Student: The target is a HIT domain-containing protein from Candidatus Gottesmanbacteria: MSRDCVFCRIVSRSEPADIVFESKSYLAFMDKYPQSAGHLQLIPKTHYHWIYELPDMGEIFSLAQKITHAIIPVLGADHIALGTFGNEVPHAHIWIVPYYSKQYQIQEGRRSESRINQRQKLYKLIFLRLAKEVFV

The starting nanobody, numbered sequentially, is: QVQLQESGGGLVQAGGSLRLSCAASGYTFSIQIEGWYRQAPGKEREFVAAINDDGDTDYADSVKGRFTISRDNAKNTVYLQMNSLKPEDTAVYYCAAFGNGRGYSTYWGQGTQVTVSS

Predicted starting complex, target first:
């Protein structure tokens, strides 16, 4: 079951991902096909199909709130959209999707290399900022 | 196995300075973030400062302007320069490293005591 799930493979490290946060129960990483610059996935490490099947749905949303507050200033985001799904990837996940006003919009790269460089810069800044949220 | 060793702690008068070092050994993959955390008696461990492999830094509000984190890649060593020390800076200071080479990994040192007397 878990070997057929791409998010379970990310948790086990058999699928590569740009991980920006990890706790005992949760993992956050850069979305591979982002809706916007800085789009994150937040998942439980244990496989549940739907978000409401988690033992403590409130805990993962509290974490999503902390992540959101931390990354808004780093990204210059106007606001964040949160969503949860389970049809395409049957592993509970929260999308953390930044939205930008035109004035602060992170420009989509005009070429593949520019887009790749922008993503890696954002990854490194988000990873650095979320070091504050490491639970010891 | 990656091992982190802190040094440079000790007793210092308020207003003084100390420089902490964190030497890393046993690396098998690149470390992407290195940082300092501290824990005072009876309190939770708190973030102090971090630096990434591009040299970007972040600081806790309580230490901004007084502490500076830096890294010497040739020596695999991270430094925390602590100036204008206050009694409330008294804590055990821990070095931490975060890597994402073969997979996400976290490493912690054993800590070094810093005591700031008035």
């Amino acid at each position: 079951m878990s070997r057929d799930c791409v998010f379970c493979r990310i948790v086990s490290r058999s699928e590569p991902a740009d991980i920006v946060f990890e706790s005992k129960s949760y993992l956050a990483f850069m979305d591979k096909y982002p809706q916007s610059a800085g789009h994150l996935q937040l998942i439980p490490k244990t496989h549940y199909h739907w978000i409401y099947e988690l033992p403590d749905m409130g805990e993962i949303f509290s974490l999503a709130q902390k992540i959101t507050h931390a990354i808004i200033p780093v990204l210059g985001a106007d606001h964040i959209a949160l969503g949860t799904f389970g049809n395409e990837v049957p592993h509970a996940h929260i999308w953390i999707v930044p939205y930008y006003s035109k004035q602060y919009q992170i420009q989509e790269g005009r070429r593949s290399e520019s887009r790749i460089n922008q993503r890696q810069k954002l990854y490194k800044l988000i990873f650095l900022r979320l070091a504050k949220e490491v639970f010891v | 196995q990656v091992q982190l060793q802190e040094s440079g702690g000790g007793l210092v008068q308020a207003g003084g300075s100390l420089r902490l070092s964190c030497a890393a050994s046993g690396y098998t993959f690149s470390i992407q973030i290195e940082g300092w955390y501290r824990q005072a008696p009876g309190k939770e461990r708190e973030f102090v400062a971090a630096i990434n492999d591009d040299g970007d830094t972040d600081y806790a509000d309580s230490v901004k302007g007084r502490f500076t984190i830096s890294r010497d890649n040739a020596k695999n060593t991270v430094y925390l320069q602590m100036n204008s020390l206050k009694p409330e800076d008294t804590a055990v200071y821990y070095c931490a490293a975060f890597g994402n080479g073969r997979g996400y990994s976290t490493y912690w040192g054993q800590g070094t005591q810093v005591t700031v007397s008035s």

Tutor: All structures and effects of substitutions here are computed predictions, not measurements.

Student: How does the binder with Asp56His and Tyr59Phe compare with the start?

Tutor: In CDR2, Asp56 rests against target Leu125, and Tyr59 grazes target Lys132. This design is predicted to bind far more weakly, so the start remains our template. No reliable pose emerges to show which substitution is responsible.

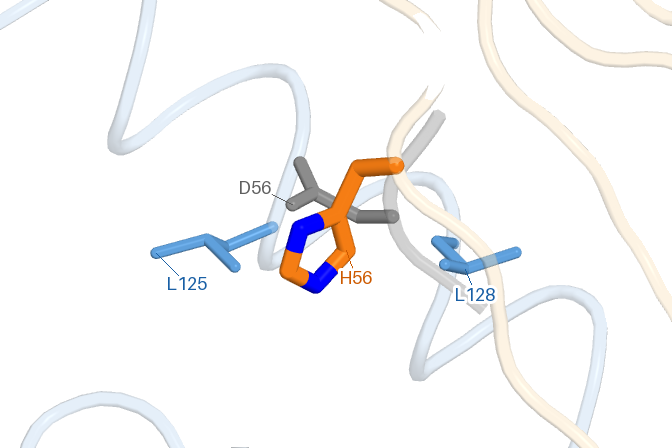
Asp56His near target Leu125 and Leu128, with the old side chain gray, the new one orange and target residues blue. Dashes in these pictures mark polar contacts in a single prediction; the text goes by what most predictions agree on, which may be fewer bonds.

Student: With Asp53Thr and Asp58Glu, does binding drop?

Tutor: Asp53 forms a salt bridge with target Lys124, while Asp58 touches target Leu128 and pairs with Arg129 and Lys132. Predicted binding climbs, and this design becomes the template. Thr53 only brushes Lys124, but Glu58 keeps both salt bridges and lies against all three of its partners. Its extra reach may help, though the two substitutions are not separated here.

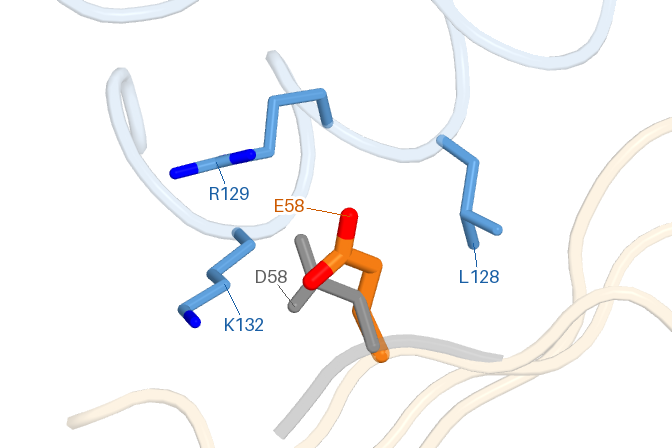
Asp58Glu beside target Leu128, Arg129 and Lys132.

Student: Are Thr53Ser, Asp56Leu and Gly103Ser likely to strengthen binding?

Tutor: Thr53 and Gly103 skim target Lys124 and Arg13, respectively; Asp56 now pairs with target Lys121 besides touching Leu125. These substitutions are predicted to weaken binding greatly. Ser53 hydrogen-bonds to Lys124, but Leu56 hardly reaches the target's leucines, Ser103 has no lasting partner, and both binder salt bridges to Lys121 disappear. Position 56 may prefer a small polar residue.

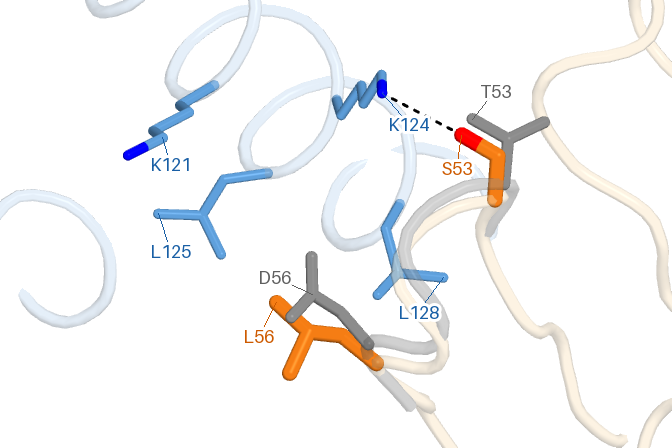
Asp56Leu and Thr53Ser with target Lys121, Lys124, Leu125 and Leu128.

Student: Do Asn100Thr and Tyr104Leu, in CDR3, reduce the binder's hold?

Tutor: Asn100 hydrogen-bonds to the target's Tyr123 and Ile19 backbone, and Tyr104 lies against target Ile19, Phe21, Glu22 and Phe127. Yes, the modelled hold is reduced. Thr100 only grazes target Ala17 and Tyr123, and Leu104 makes no stable contact. Loosening both positions together may be the cost.

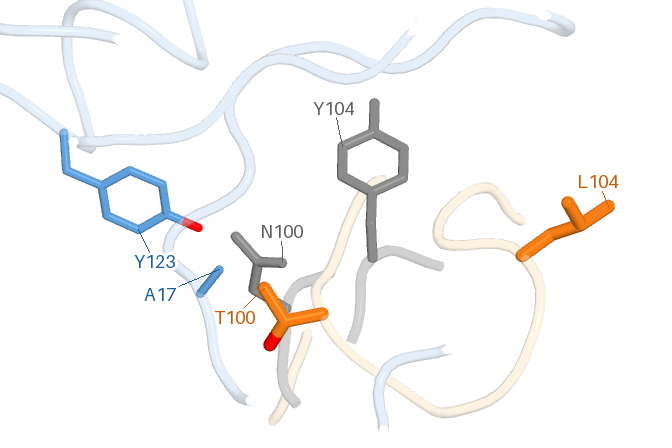
Tyr104Leu and Asn100Thr with target Ala17 and Tyr123.

Student: Is Asp56Val with Tyr59Met better, worse or the same as the template?

Tutor: Asp56 meets target Lys121 and Leu125, and the backbone of Tyr59 hydrogen-bonds to target Lys132. The prediction is worse. Met59 keeps that bond, and Val56 touches target Leu125 and Leu128, but the Lys121 salt bridges go. Hydrophobic contact seems a poor substitute for polarity at 56.

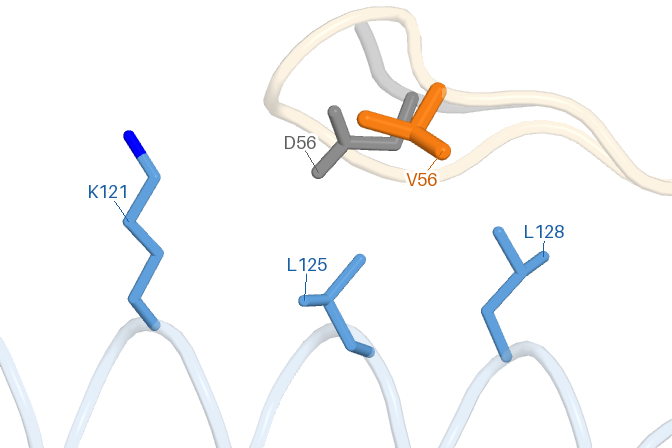
Asp56Val with target Lys121, Leu125 and Leu128.

Student: How does a design with Ala50Phe, Tyr59Gln and Phe98Trp bind?

Tutor: Ala50 just reaches target Leu128, Tyr59 bonds to target Lys132 through its backbone, and Phe98 sits against target Phe127. Computed binding is far weaker than the template's, with no trustworthy pose. The larger rings at 50 and 98 may crowd the target's helix.

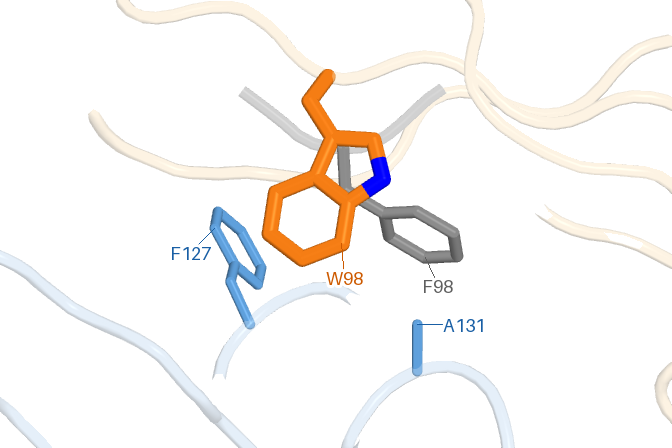
Phe98Trp with target Phe127 and Ala131.

Student: Does binding drop with Asp56Asn, Gly103Arg and Tyr104Asn?

Tutor: Asp56 pairs with target Lys121, Gly103 skims target Arg13, and Tyr104 covers the target patch around Phe21. No, predicted binding holds about steady, and the template stays. Asn56 still touches target Leu125, while Arg103 and Asn104 find no regular partners. Salt bridges to target Lys121 and Arg129 also go, so neither these nor the Tyr104 ring appear essential.

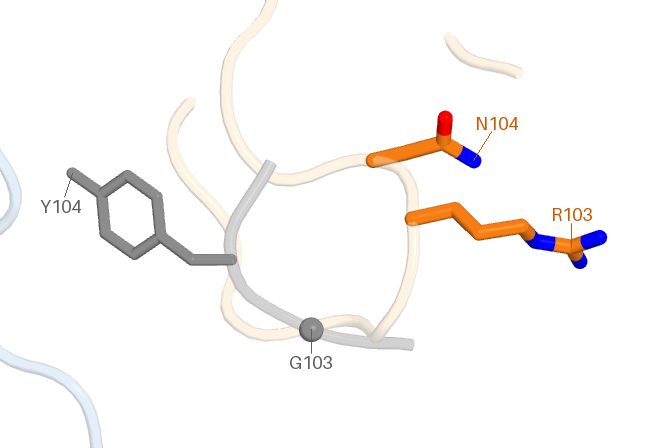
The binder substitutions Tyr104Asn and Gly103Arg.

Student: Are Asp56Asn and Glu58Asp likely to strengthen binding?

Tutor: Asp56 contacts target Lys121 and Leu125; Glu58 spans target Leu128, Arg129 and Lys132. No, they are expected to weaken it. Asn56 keeps only Leu125, and Asp58 loses Arg129 and its close fit against Lys132, though that salt bridge survives. Since the previous design tolerates Asn56, the shorter acid is the likelier cause.

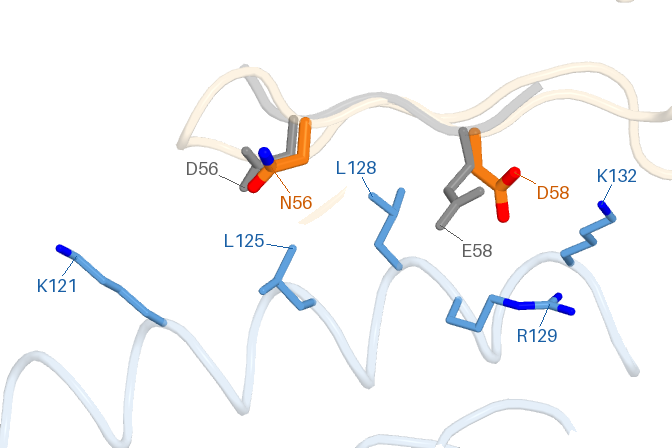
Glu58Asp and Asp56Asn with target Lys121, Leu125, Leu128, Arg129 and Lys132.

Student: Do Asp54Phe and Tyr59Glu loosen the hold?

Tutor: Asp54 pairs with target Lys121 and Lys124, and Tyr59 has its backbone bond to target Lys132. Yes, the predicted hold is looser. Glu59 preserves the bond, while Phe54 leans on Lys121 and Lys124 without offering their charges a polar partner, which may explain the loss.

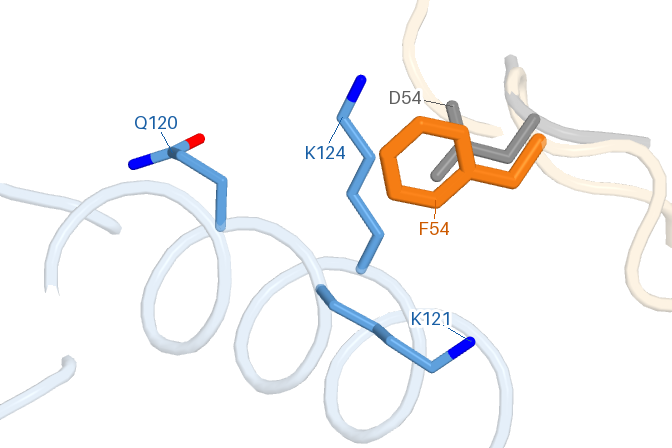
Asp54Phe with target Gln120, Lys121 and Lys124.

Student: Is Asn52Arg with Thr57Ile better, worse or the same?

Tutor: Asn52 rests on target Leu128, which Thr57 lightly touches. The prediction is far worse, and the binder cannot be placed reliably. A long, positive arginine may fit badly beside this lysine-rich helix.

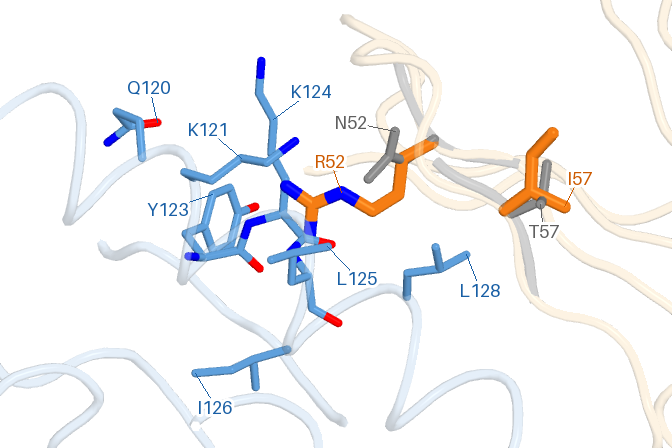
Asn52Arg and Thr57Ile with target Lys121, Lys124, Leu125 and Leu128.

Student: How does binding compare after Gln32Tyr, Asp54Gln and Tyr104Asp?

Tutor: Gln32, in CDR1, touches target Phe127; Asp54 bridges target Lys121 and Lys124; Tyr104 contacts a target patch including Glu22. Modelled binding is much weaker, with no dependable pose. Asp104 might repel Glu22, or Tyr32 might crowd Phe127, but the cause is unresolved.

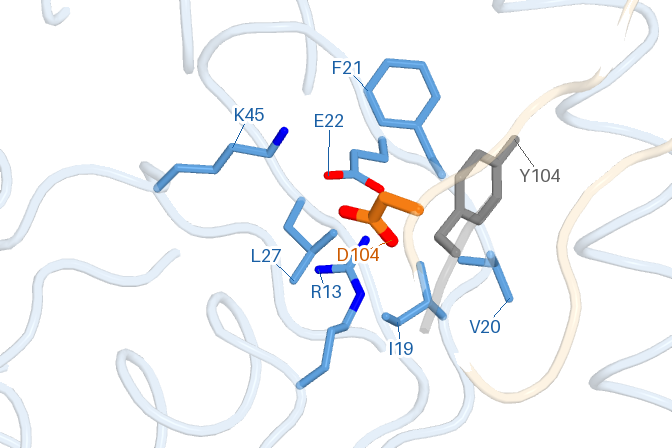
Tyr104Asp with target Arg13, Ile19, Phe21 and Glu22.

Student: With Ile33Val, Asp54Asn and Asn100Ser, does binding fall?

Tutor: Ile33 nestles against target Phe127 and Leu128, Asp54 pairs with the two target lysines, and Asn100 bonds to target Ile19 and Tyr123. No, predicted binding is about level, leaving the template unchanged. Val33 keeps both contacts, Asn54 touches target Lys124, and Ser100 grazes Tyr123. A small polar residue apparently suffices at 54, and the Asn100 hydrogen bonds look dispensable.

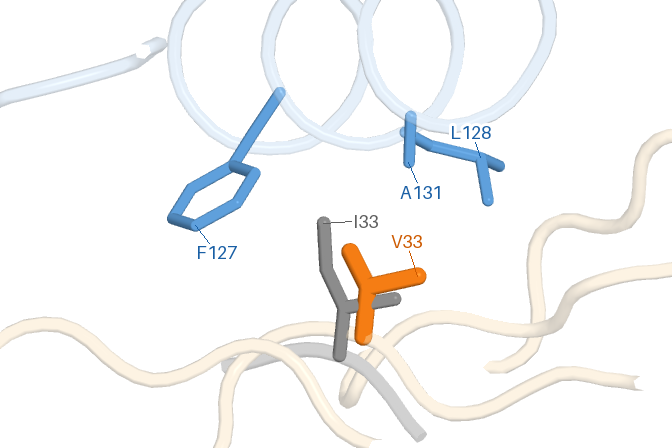
Ile33Val with target Phe127, Leu128 and Ala131.

Student: Are Asn52Arg and Asp54Thr likely to tighten binding?

Tutor: Asn52 contacts target Leu128, and Asp54 engages target Lys121 and Lys124. No, they are predicted to weaken it sharply, leaving no credible pose. Both designs containing Arg52 fare this way, which casts suspicion on it, although it never appears alone.

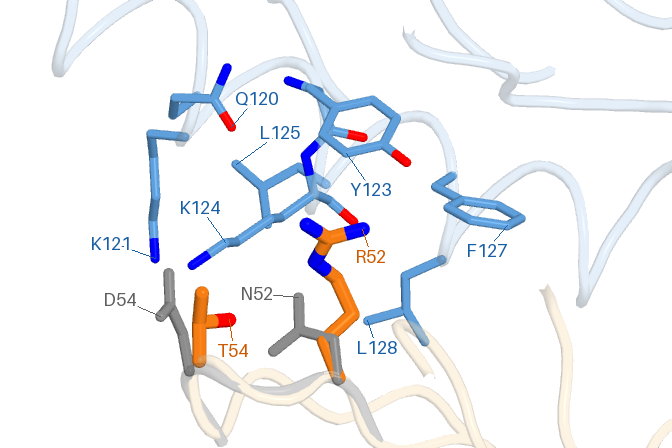
Asn52Arg and Asp54Thr with target Lys121, Lys124 and Leu128.

Student: Do Ile33Lys and Gly103Trp reduce the hold?

Tutor: Ile33 sits on target Phe127 and Leu128, while Gly103 scarcely meets target Arg13. Yes, the computed hold is greatly reduced, and the pose is uncertain. Valine is tolerated at 33, so a charge against those hydrophobic residues is a plausible cause, though bulky Trp103 may contribute.

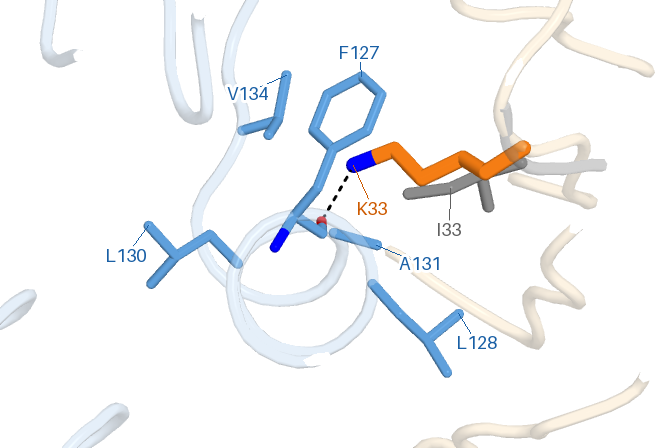
Ile33Lys with target Phe127, Leu128 and Ala131.

Student: Are Ile33Val, Asn100Thr and Arg102Gly together better, worse or the same?

Tutor: Ile33 touches target Phe127 and Leu128, Asn100 bonds to target Ile19 and Tyr123, and Arg102 brushes target Arg13. The prediction is about the same, so the template stays. Val33 retains its contacts, Thr100 skims Ile19, Tyr123 and Phe127, and Gly102 has no stable partner. The original side chains at 100 and 102 seem to add little.

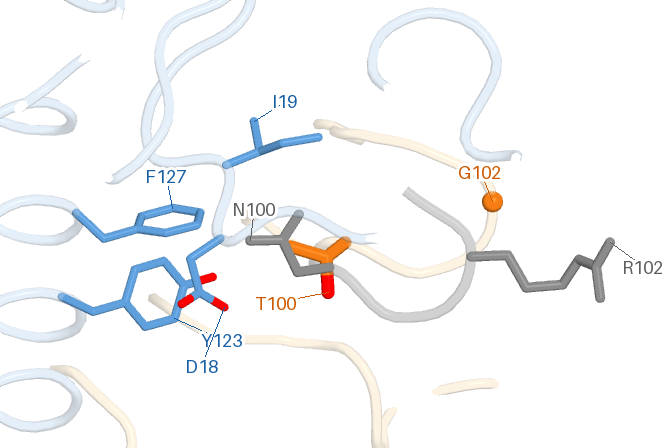
Asn100Thr and Arg102Gly with target Ile19, Tyr123 and Phe127.

Student: How does a design with Asn100Thr, Arg102Gly and Thr106Ile bind?

Tutor: Asn100 and Arg102 have the contacts just described, and Thr106 has no consistent one. It is predicted to bind more tightly and becomes the template. Ile106 reaches target Phe135, Thr100 settles on target Phe127, and binder Phe98 gains target Ala131; Gly102 remains free. The hydrophobic contact at 106 probably helps, although this design also differs from the previous one in keeping Ile33.

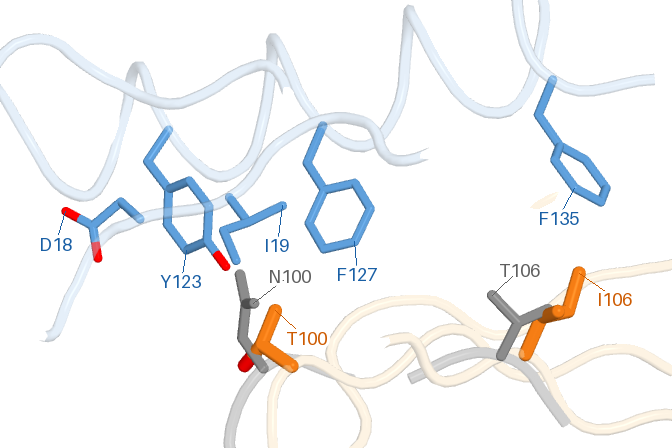
Asn100Thr and Thr106Ile with target Ile19, Tyr123, Phe127 and Phe135.

Student: Does binding drop with Thr57Val and Glu58Asp?

Tutor: Thr57 grazes target Leu128, and Glu58 lies along target Leu128, Arg129 and Lys132. Yes, predicted binding drops. Val57 still grazes Leu128 and Asp58 keeps both salt bridges, but it fits less closely against Arg129, and binder Asn52 loses Leu128. Again, length seems to matter at 58.

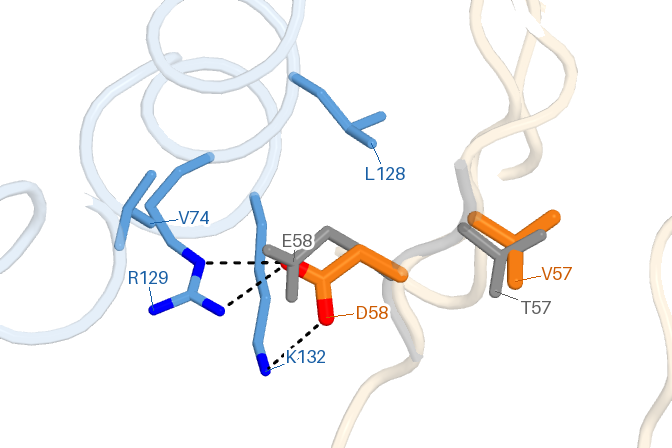
Glu58Asp and Thr57Val with target Leu128, Arg129 and Lys132.

Student: Are Thr53Lys and Phe98Thr likely to strengthen binding?

Tutor: In this template, Thr53 hydrogen-bonds to target Lys124, and Phe98 contacts target Phe127, Ala131 and Phe135. No, binding is expected to be far weaker, with no convincing pose. Lys53 may repel Lys124, and Thr98 probably leaves a gap against that hydrophobic surface; either could be responsible.

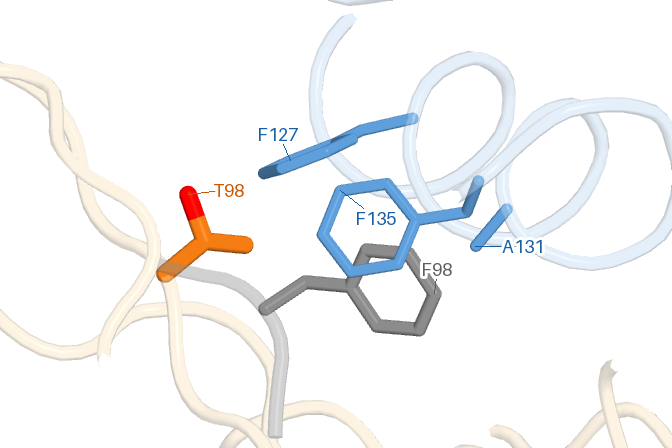
Phe98Thr with target Phe127, Ala131 and Phe135.

Student: Which design is best overall?

Tutor: The one carrying Asp53Thr, Asp58Glu, Asn100Thr, Arg102Gly and Thr106Ile. It is predicted to bind far better than the start, with moderate confidence in its interface. Its sequence is: QVQLQESGGGLVQAGGSLRLSCAASGYTFSIQIEGWYRQAPGKEREFVAAINTDGDTEYADSVKGRFTISRDNAKNTVYLQMNSLKPEDTAVYYCAAFGTGGGYSIYWGQGTQVTVSS

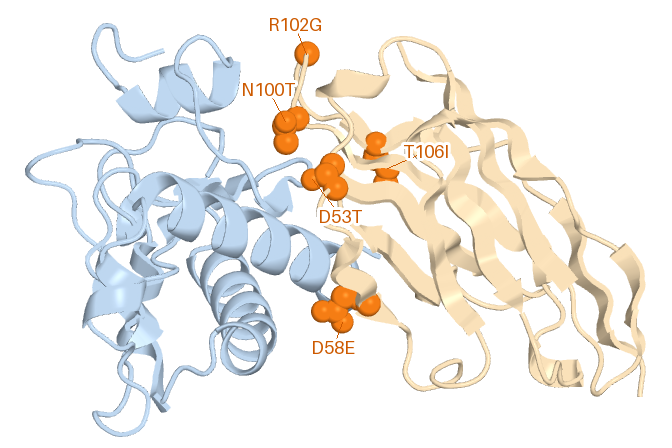
The final complex, with the target pale blue, the binder pale orange and side chains that differ from the start as orange spheres.

Student: What does this target want from a binder?

Tutor: The predictions favor hydrophobic cover for target Phe127, Leu128, Ala131 and Phe135. The binder supplies it with isoleucine or valine at 33, phenylalanine at 98 and isoleucine at 106, supported by framework Tyr37, Phe47 and Trp108.

Along the helix's positive residues, they favor a polar CDR2: glutamate at 58 to reach target Arg129 and Lys132, asparagine at 52, threonine at 53, and aspartate or asparagine at 54 and 56. Binder positions 100 and 102 to 104 look more forgiving, though not in every combination.

They disfavor positive charge at binder positions 33, 52 and 53, hydrophobic residues at 54 and 56, a shorter acid at 58, bulk at 50 and replacing Phe98. Because the substitutions come in groups, each of these preferences remains an inference.